User: How can a small helical protein grip a site where greasy side chains lie among charged ones, mostly arginine and lysine? The target is a bacterial fluoroacetyl-CoA-specific thioesterase-like domain-containing protein, and the design is a 64-residue minibinder.

Target: MREITIGTAHTSTLKVGEGDTAVALGSGDLRVLGTPAMAALMENAALSAIAPLLDETESSVGISLNITHDRATGIGDSVSATAVVTAVEGRRIDFEISASDSSGTRIGGGTHARFVVNVEKFMSKIEK

Starting binder: SLMLEFYYVALENDELLEVYRAKMAGRSDPADARRVFEKYRAQLEKDFGKLFEEVARMFGVDFS

Here is the predicted structure of the unmutated complex.
Amino acid sequence: MREITIGTAHTSTLKVGEGDTAVALGSGDLRVLGTPAMAALMENAALSAIAPLLDETESSVGISLNITHDRATGIGDSVSATAVVTAVEGRRIDFEISASDSSGTRIGGGTHARFVVNVEKFMSKIEK
Amino acid sequence: SLMLEFYYVALENDELLEVYRAKMAGRSDPADARRVFEKYRAQLEKDFGKLFEEVARMFGVDFS
């Protein structure tokens, strides 16, 4: 893993479709952006921020996600999630994460942590 | 959690994995854990940075 500096960031964007709704994901019964879909976009932003700094044999896995979902978003709107590195301690990388709709209104946010792993070793020894 | 991070590092080293498994099974042995942690100290300090001493304390090992 190469040096990861505090402030390293990425923004991932999603146009809310039927498959991103709470009803489609099983996390609610309304056709609005599901919290799991917002969370996945936030995690993707964090993953994407550091992926270029990892070796070809490495990946990162999420080890915590602490968020609030503060505003509902309908089908057809675009949402953006931004992750910013706030700390690096050995192989642990901490992020501040947030999401906004197309008008720039915050719809959620919080913190996320990822841990850098060797892909082959990690996958070969996962215990049930 | 820090224990989860240790587990992920331990997946890369059979002796560390046995230290983890002993702890989870309630068979903790701080003397054996110290032996293993000293053997792999350089790598563990790289993997955990400033948290290495806290990791060791989870297994009853004090590096001072």
């Amino acid at each position: 893993m190469r040096e990861i500096t505090i402030g390293t960031a990425h923004t991932s964007t999603l146009k809310v479709g039927e498959g991103d709704t709470a009803v489609a994901l099983g996390s609610g019964d309304l056709r609005v952006l599901g919290t799991p879909a917002m969370a996945a976009l936030m995690e993707n932003a964090a993953l994407s921020a550091i992926a270029p700094l990892l070796d070809e044999t490495e990946s990162s896995v999420g080890i915590s996600l602490n968020i609030t979902h503060d505003r509902a978003t309908g089908i057809g709107d675009s949402v953006s999630a931004t992750a910013v590195v706030t700390a690096v301690e050995g192989r642990r990388i901490d992020f501040e994460i947030s999401a906004s709709d197309s008008s720039g209104t915050r719809i959620g946010g919080g913190t996320h942590a990822r841990f850098v792993v060797n892909v082959e070793k990690f996958m070969s020894k996962i215990e049930k | 959690s820090l224990m989860l991070e240790f587990y992920y590092v331990a997946l890369e080293n059979d002796e560390l994995l046995e230290v983890y498994r002993a702890k989870m099974a309630g068979r903790s042995d701080p003397a054996d854990a110290r032996r293993v942690f000293e053997k792999y100290r350089a790598q563990l300090e790289k993997d955990f940075g400033k948290l290495f001493e806290e990791v060791a304390r989870m297994f009853g090992v004090d590096f001072s």

Model: It has to cover nonpolar surface while leaving nearby charges with water or a partner. The target offers V61, I63, F115 and V117 on strands, and F122 and I126 on a helix that also bears K121 and K125. E89, R91 and R92 lie in and around a loop. All structures and binding outcomes here are computed, and none is measured.

User: Round 1 swaps binder R21->D, at a helix 2 position with no lasting target contact. Does reversing the charge matter?

Model: The prediction puts it about level with the start, which remains the working design. D21 finds no steady partner either, probably explaining the indifference.

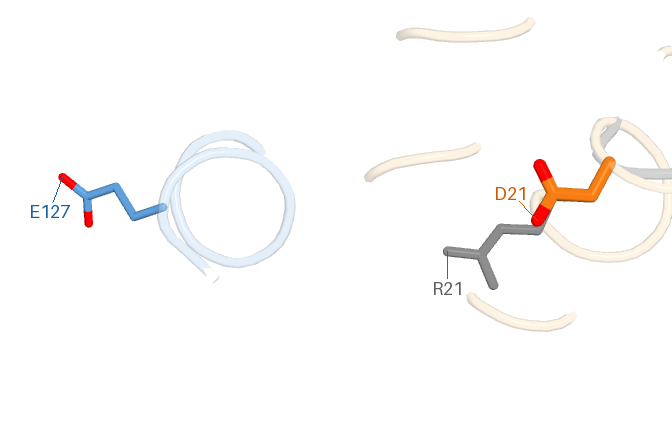
R21->D near target E127, with the old side chain gray, the new one orange and the target residue blue. Here and below, any dashes link polar atoms that lie close in one sampled model; the text follows the consensus of the predictions, so the two can differ.

User: Round 2 is L4->I/E12->D, in helix 1. Binder L4 rests on target I63, while E12 forms a salt bridge with target R91, hydrogen-bonds to the N118 backbone and lies against K121. What happens?

Model: The pair comes out behind in the prediction. I4 only grazes I63, and D12 keeps R91 and K121 but loses the hydrogen bond. Isoleucine's earlier branching and aspartate's shorter reach could each contribute.

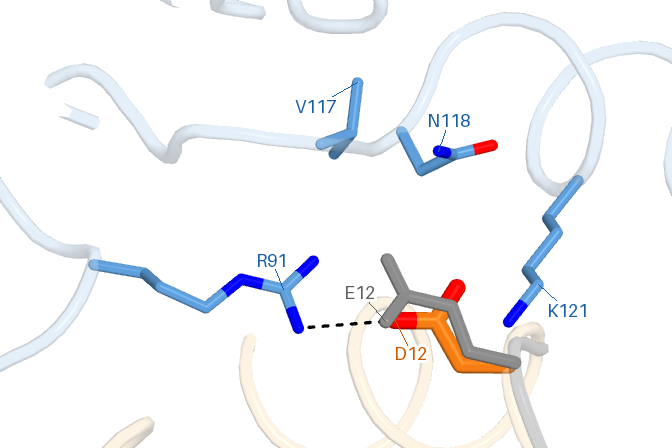
E12->D with target R91, V117, N118 and K121.

User: Round 3 is L11->F/L51->D. Binder L11, in helix 1, touches target F122 and K125, and L51, in helix 4, touches target E89. How does it fare?

Model: It comes out ahead in the prediction, and both swaps enter the working design. F11 keeps the same partners, while D51 makes a salt bridge with target R92. Elsewhere, binder Y8 leaves target I63, E12 loses its bond to target N118, and D14 loses its bridge to target K125. A broader nonpolar face and a new charge pair plausibly outweigh those losses, though the credit cannot be divided.

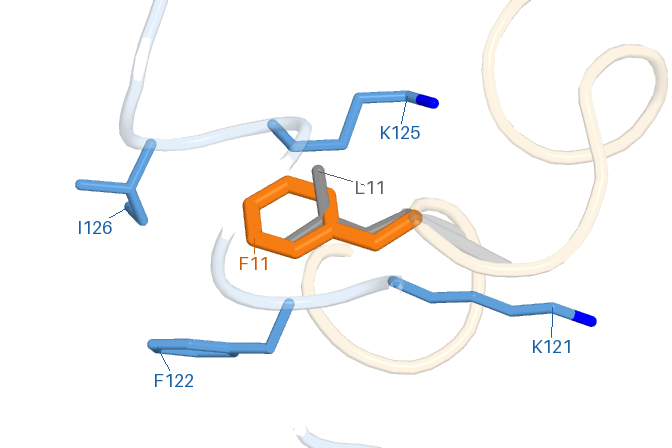
L11->F with target K121, F122, K125 and I126.

User: In round 4, what does E5->Y do? Binder E5, in helix 1, lies against target I63, R92 and F115 and pairs with the charge of R92.

Model: It falls far behind the working design in the prediction. No reliable bound arrangement emerges, so there are no new contacts to read. Tyrosine removes the negative charge, and its ring may fit poorly.

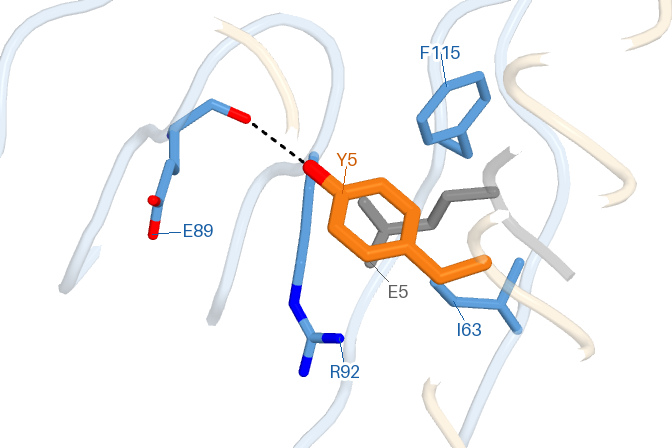
E5->Y with target I63, E89, R92 and F115.

User: Round 5 trims that glutamate beside target I63, R92 and F115, with E5->A. And then?

Model: This comes out behind in the prediction. A5 touches only F115. Binder S1 gains a backbone hydrogen bond with target I63, and binder F48 meets F115 as Y8 leaves it. These adjustments apparently cannot replace the salt bridge and lost packing.

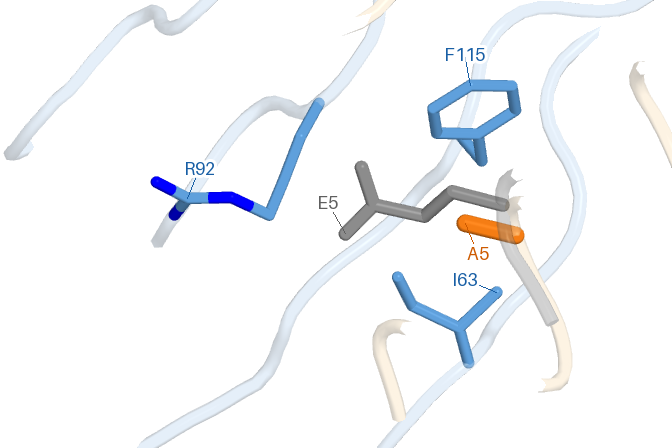
E5->A with target I63, R92 and F115.

User: Round 6 is F11->A/K50->D. Binder F11 sits against target F122 and K125, and K50, in a loop, touches target E89 and bonds to it through its own backbone. What is the result?

Model: The prediction places it far behind, without a dependable binding geometry. Losing the ring may uncover F122, and D50 may repel E89, but this round cannot separate the two.

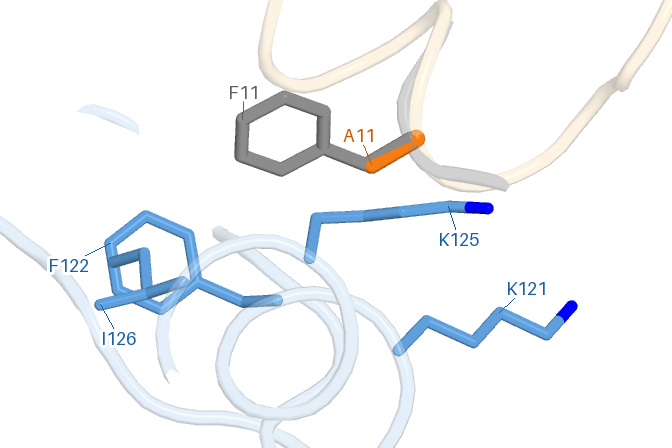
F11->A with target K121, F122, K125 and I126.

User: Round 7 is E5->D, again at the binder residue that bridges to target R92 and touches I63 and F115. How does it compare?

Model: It lands far behind in the prediction and cannot be placed on the target with confidence. Charge alone seems insufficient, and glutamate's extra methylene may supply the necessary reach. Aspartate also favors helices less than alanine does, which could explain the larger setback.

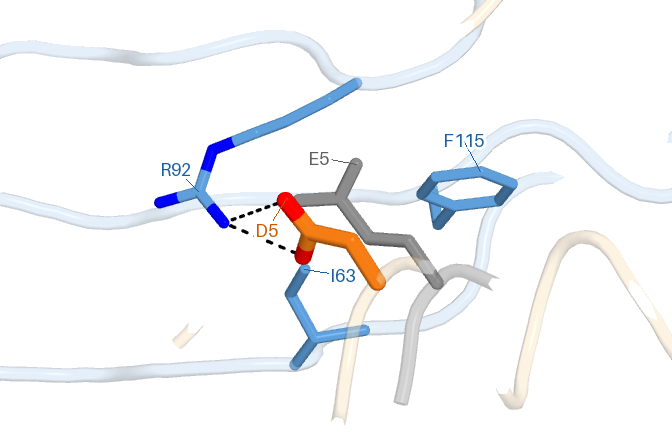
E5->D with target I63, R92 and F115.

User: What about round 8, E12->Y/D14->S? Binder E12 currently pairs with target R91 and touches K121, while D14, in helix 2, just brushes target K125.

Model: Together they come out far behind in the prediction, with no trustworthy complex. Removing acids beside a positive surface is a likely cost, though neither swap is tested alone.

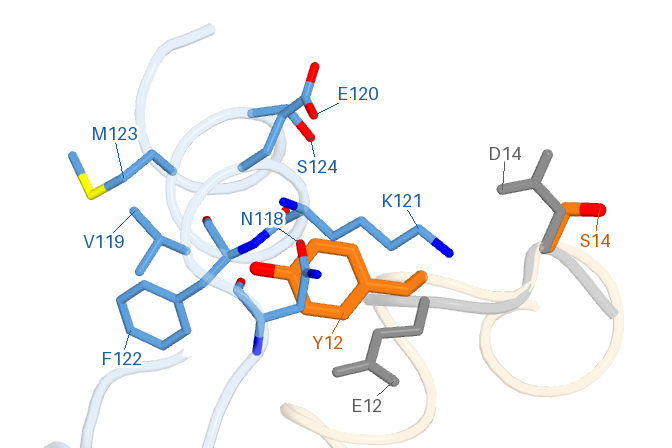
E12->Y/D14->S laid onto the earlier design's pose, with target N118 through S124.

User: Round 9 is Y8->I. Binder Y8, in helix 1, spans target V61, F115, V117 and F122. Where does isoleucine leave it?

Model: Behind in the prediction. I8 retains F115 and F122 but misses both valines, although binder D14 regains its bridge to target K125. The smaller, branched side chain probably cannot cover a patch this wide.

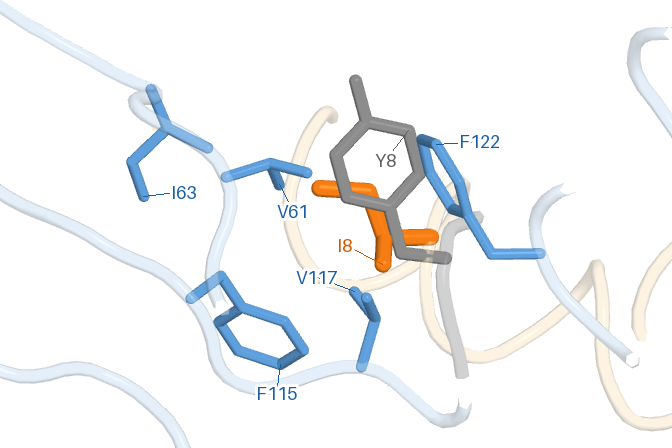
Y8->I with target V61, I63, F115, V117 and F122.

User: Round 10 is L17->Y, in helix 2, where the binder's leucine only skims target K125. What follows?

Model: The swap moves ahead in the prediction and joins the working design. Y17 settles against K125, binder Y8 recovers target I63, and binder E12 again bonds to the target's N118 backbone. The ring may offer a broad surface for lysine's hydrocarbon stem and help seat helix 1.

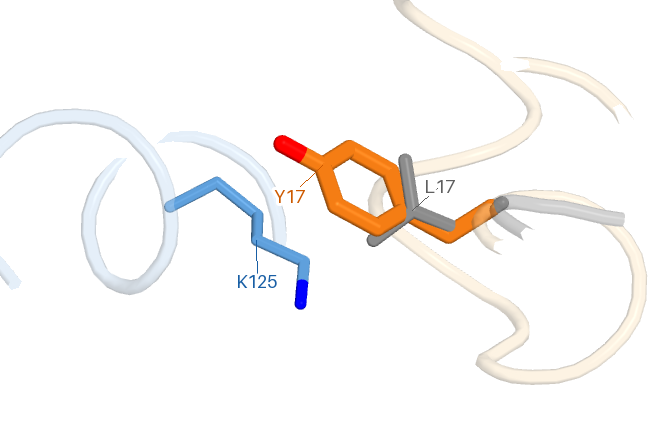
L17->Y with target K125.

User: Round 11 is D32->E, at a position in binder helix 3 with no persistent target contact. Any effect?

Model: It comes out ahead in the prediction and is carried forward. E32 has no steady partner either, so the contacts do not explain the gain. Glutamate's greater preference for helices is one possibility.

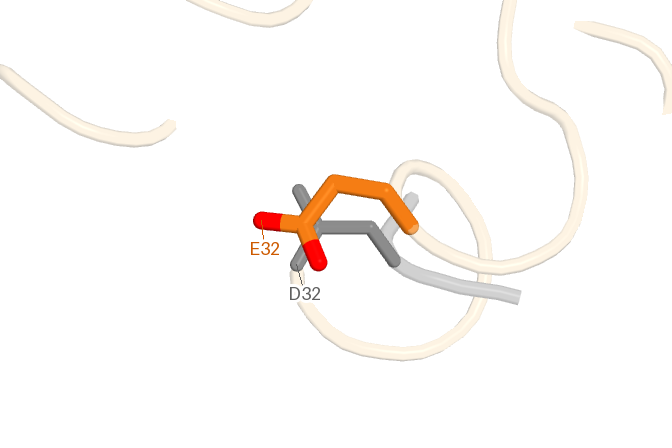
D32->E, with no target residue close enough to draw.

User: Round 12 is F11->T/K50->E. Binder F11 now touches target I126 as well as F122 and K125, and K50 still meets target E89. How does this pair do?

Model: It drops far behind in the prediction. T11 keeps only K125. E50 preserves the backbone bond and contact with E89 but brings like charges together. Lost nonpolar contact and repulsion could both matter, despite binder E12 now resting on target N118 and D14 bridging to K125.

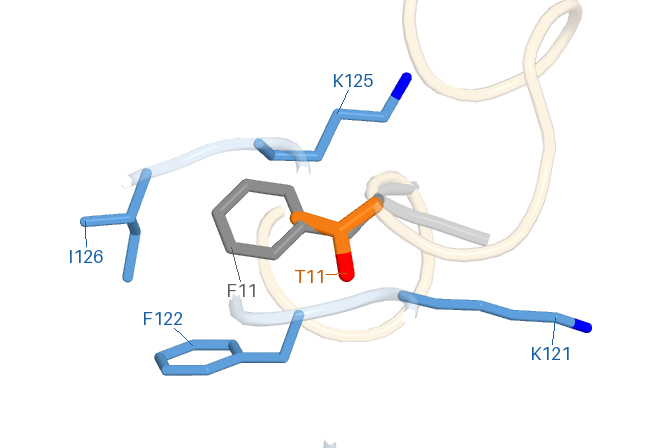
F11->T with target K121, F122, K125 and I126.

User: Round 13, F11->Y, adds a hydroxyl to the binder ring lying against target F122, K125 and I126. What does that change?

Model: The design comes out far behind in the prediction. Y11 touches target K121, F122 and K125 but no longer I126, while binder D14 bridges to K125. The hydroxyl may be costly to bury and shift the ring away from I126.

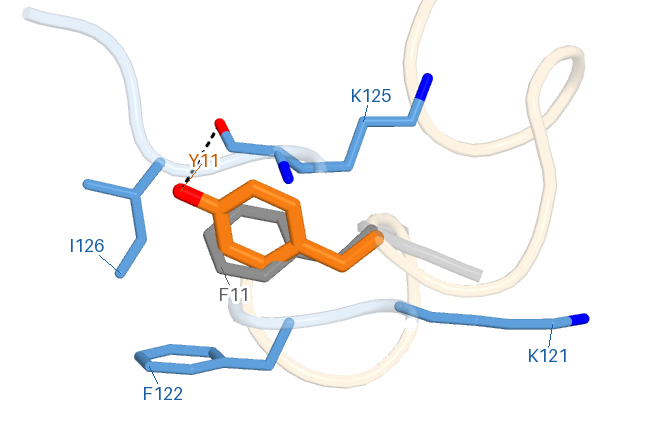
F11->Y with target K121, F122, K125 and I126.

User: Round 14 is F11->S, replacing the same contacts with target F122, K125 and I126. How does a small polar residue fare?

Model: Serine also trails far behind in the prediction. It reaches only K125, presumably leaving the nonpolar F122 and I126 less well covered.

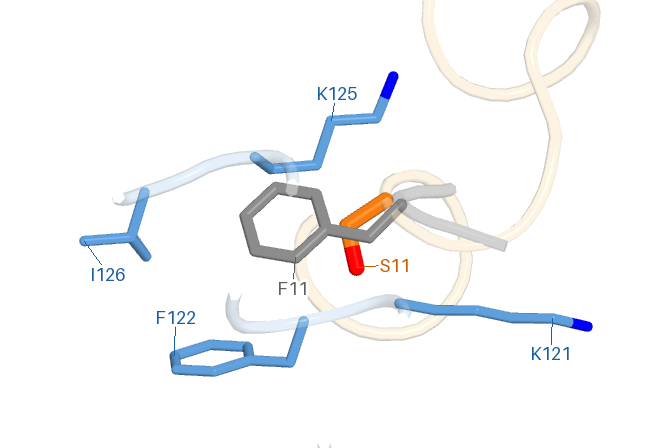
F11->S with target K121, F122, K125 and I126.

User: Round 15 makes F11->A on its own, taking the binder's ring away from target F122, K125 and I126. What is the outcome?

Model: It ends up far behind in the prediction. A11 touches just K125, and a regained bridge from binder D14 to K125 does not compensate. Ring removal is thus enough for a large predicted loss without the K50->D of round 6. This position appears to need both size and nonpolar character.

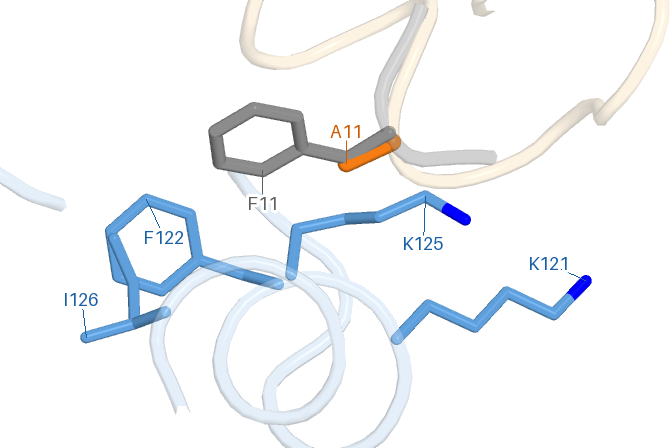
F11->A with target K121, F122, K125 and I126.

User: Round 16 repeats E5->A, now with Y17 and E32 in the binder. E5 still touches target I63 and F115 and pairs with R92. Does the setting matter?

Model: This time the prediction puts it far behind, a larger drop than in round 5. A5 again keeps only F115, and binder S1, F48 and Y8 change contacts as before. Binder E12 also loses its bond to target N118, which suggests that E5 helps position the rest of the helix.

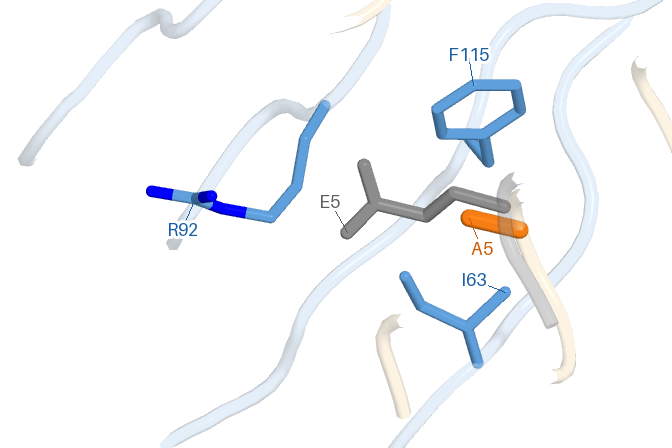
E5->A with target I63, R92 and F115.

User: Round 17 is E12->I. Binder E12 bridges to target R91, bonds to the N118 backbone and leans on K121. What does a nonpolar residue do there?

Model: It comes out far behind in the prediction, and the binder's placement becomes uncertain. Isoleucine's side chain can form neither the salt bridge nor the hydrogen bond, which is the likely cause.

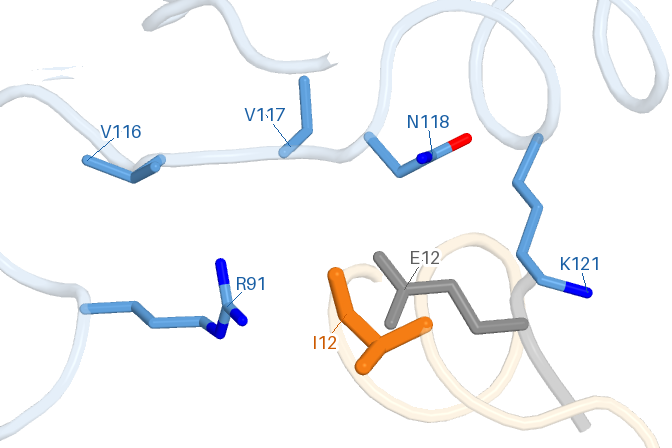
E12->I with target R91, V116, V117, N118 and K121.

User: Which design is best overall?

Model: The one carrying L11->F/L17->Y/D32->E/L51->D. It comes out far ahead of the start in the prediction, with a confidently modelled interface.

Its sequence: SLMLEFYYVAFENDELYEVYRAKMAGRSDPAEARRVFEKYRAQLEKDFGKDFEEVARMFGVDFS

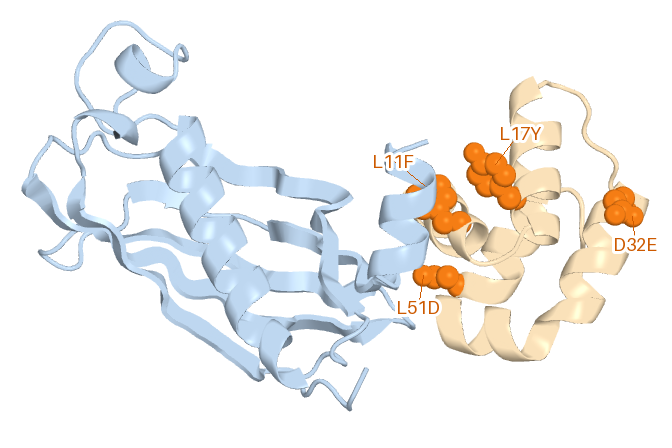
The whole final complex, with the target pale blue, the binder pale orange and side chains that differ from the start as orange spheres.

User: So what does this target want from a binder?

Model: The predictions favor a helix 1 with aromatic rings flanked by glutamates. Binder Y8 spreads across target V61, I63, F115, V117 and F122, with L4 and V9 adding nonpolar cover. Position 11 does best as phenylalanine, the only residue tried there that reaches target I126. Binder E5 pairs with target R92, and E12 engages target R91 and the N118 backbone. Length appears to matter as well as charge, most clearly at position 5.

Around that helix, the favored design lays Y17 against target K125. Binder D47, never varied, holds target R91 by backbone and charge, K50 meets target E89, and D51 bridges to target R92, though its separate worth is untested. Binder E32 helps in the prediction without a steady target contact.

The predictions argue against small or hydroxyl-bearing residues at binder position 11, trading the ring at 8 for isoleucine, and shortening or neutralizing the glutamates at 5 and 12. An acid at 50, beside target E89, is also suspect, although it appears only alongside the loss of F11.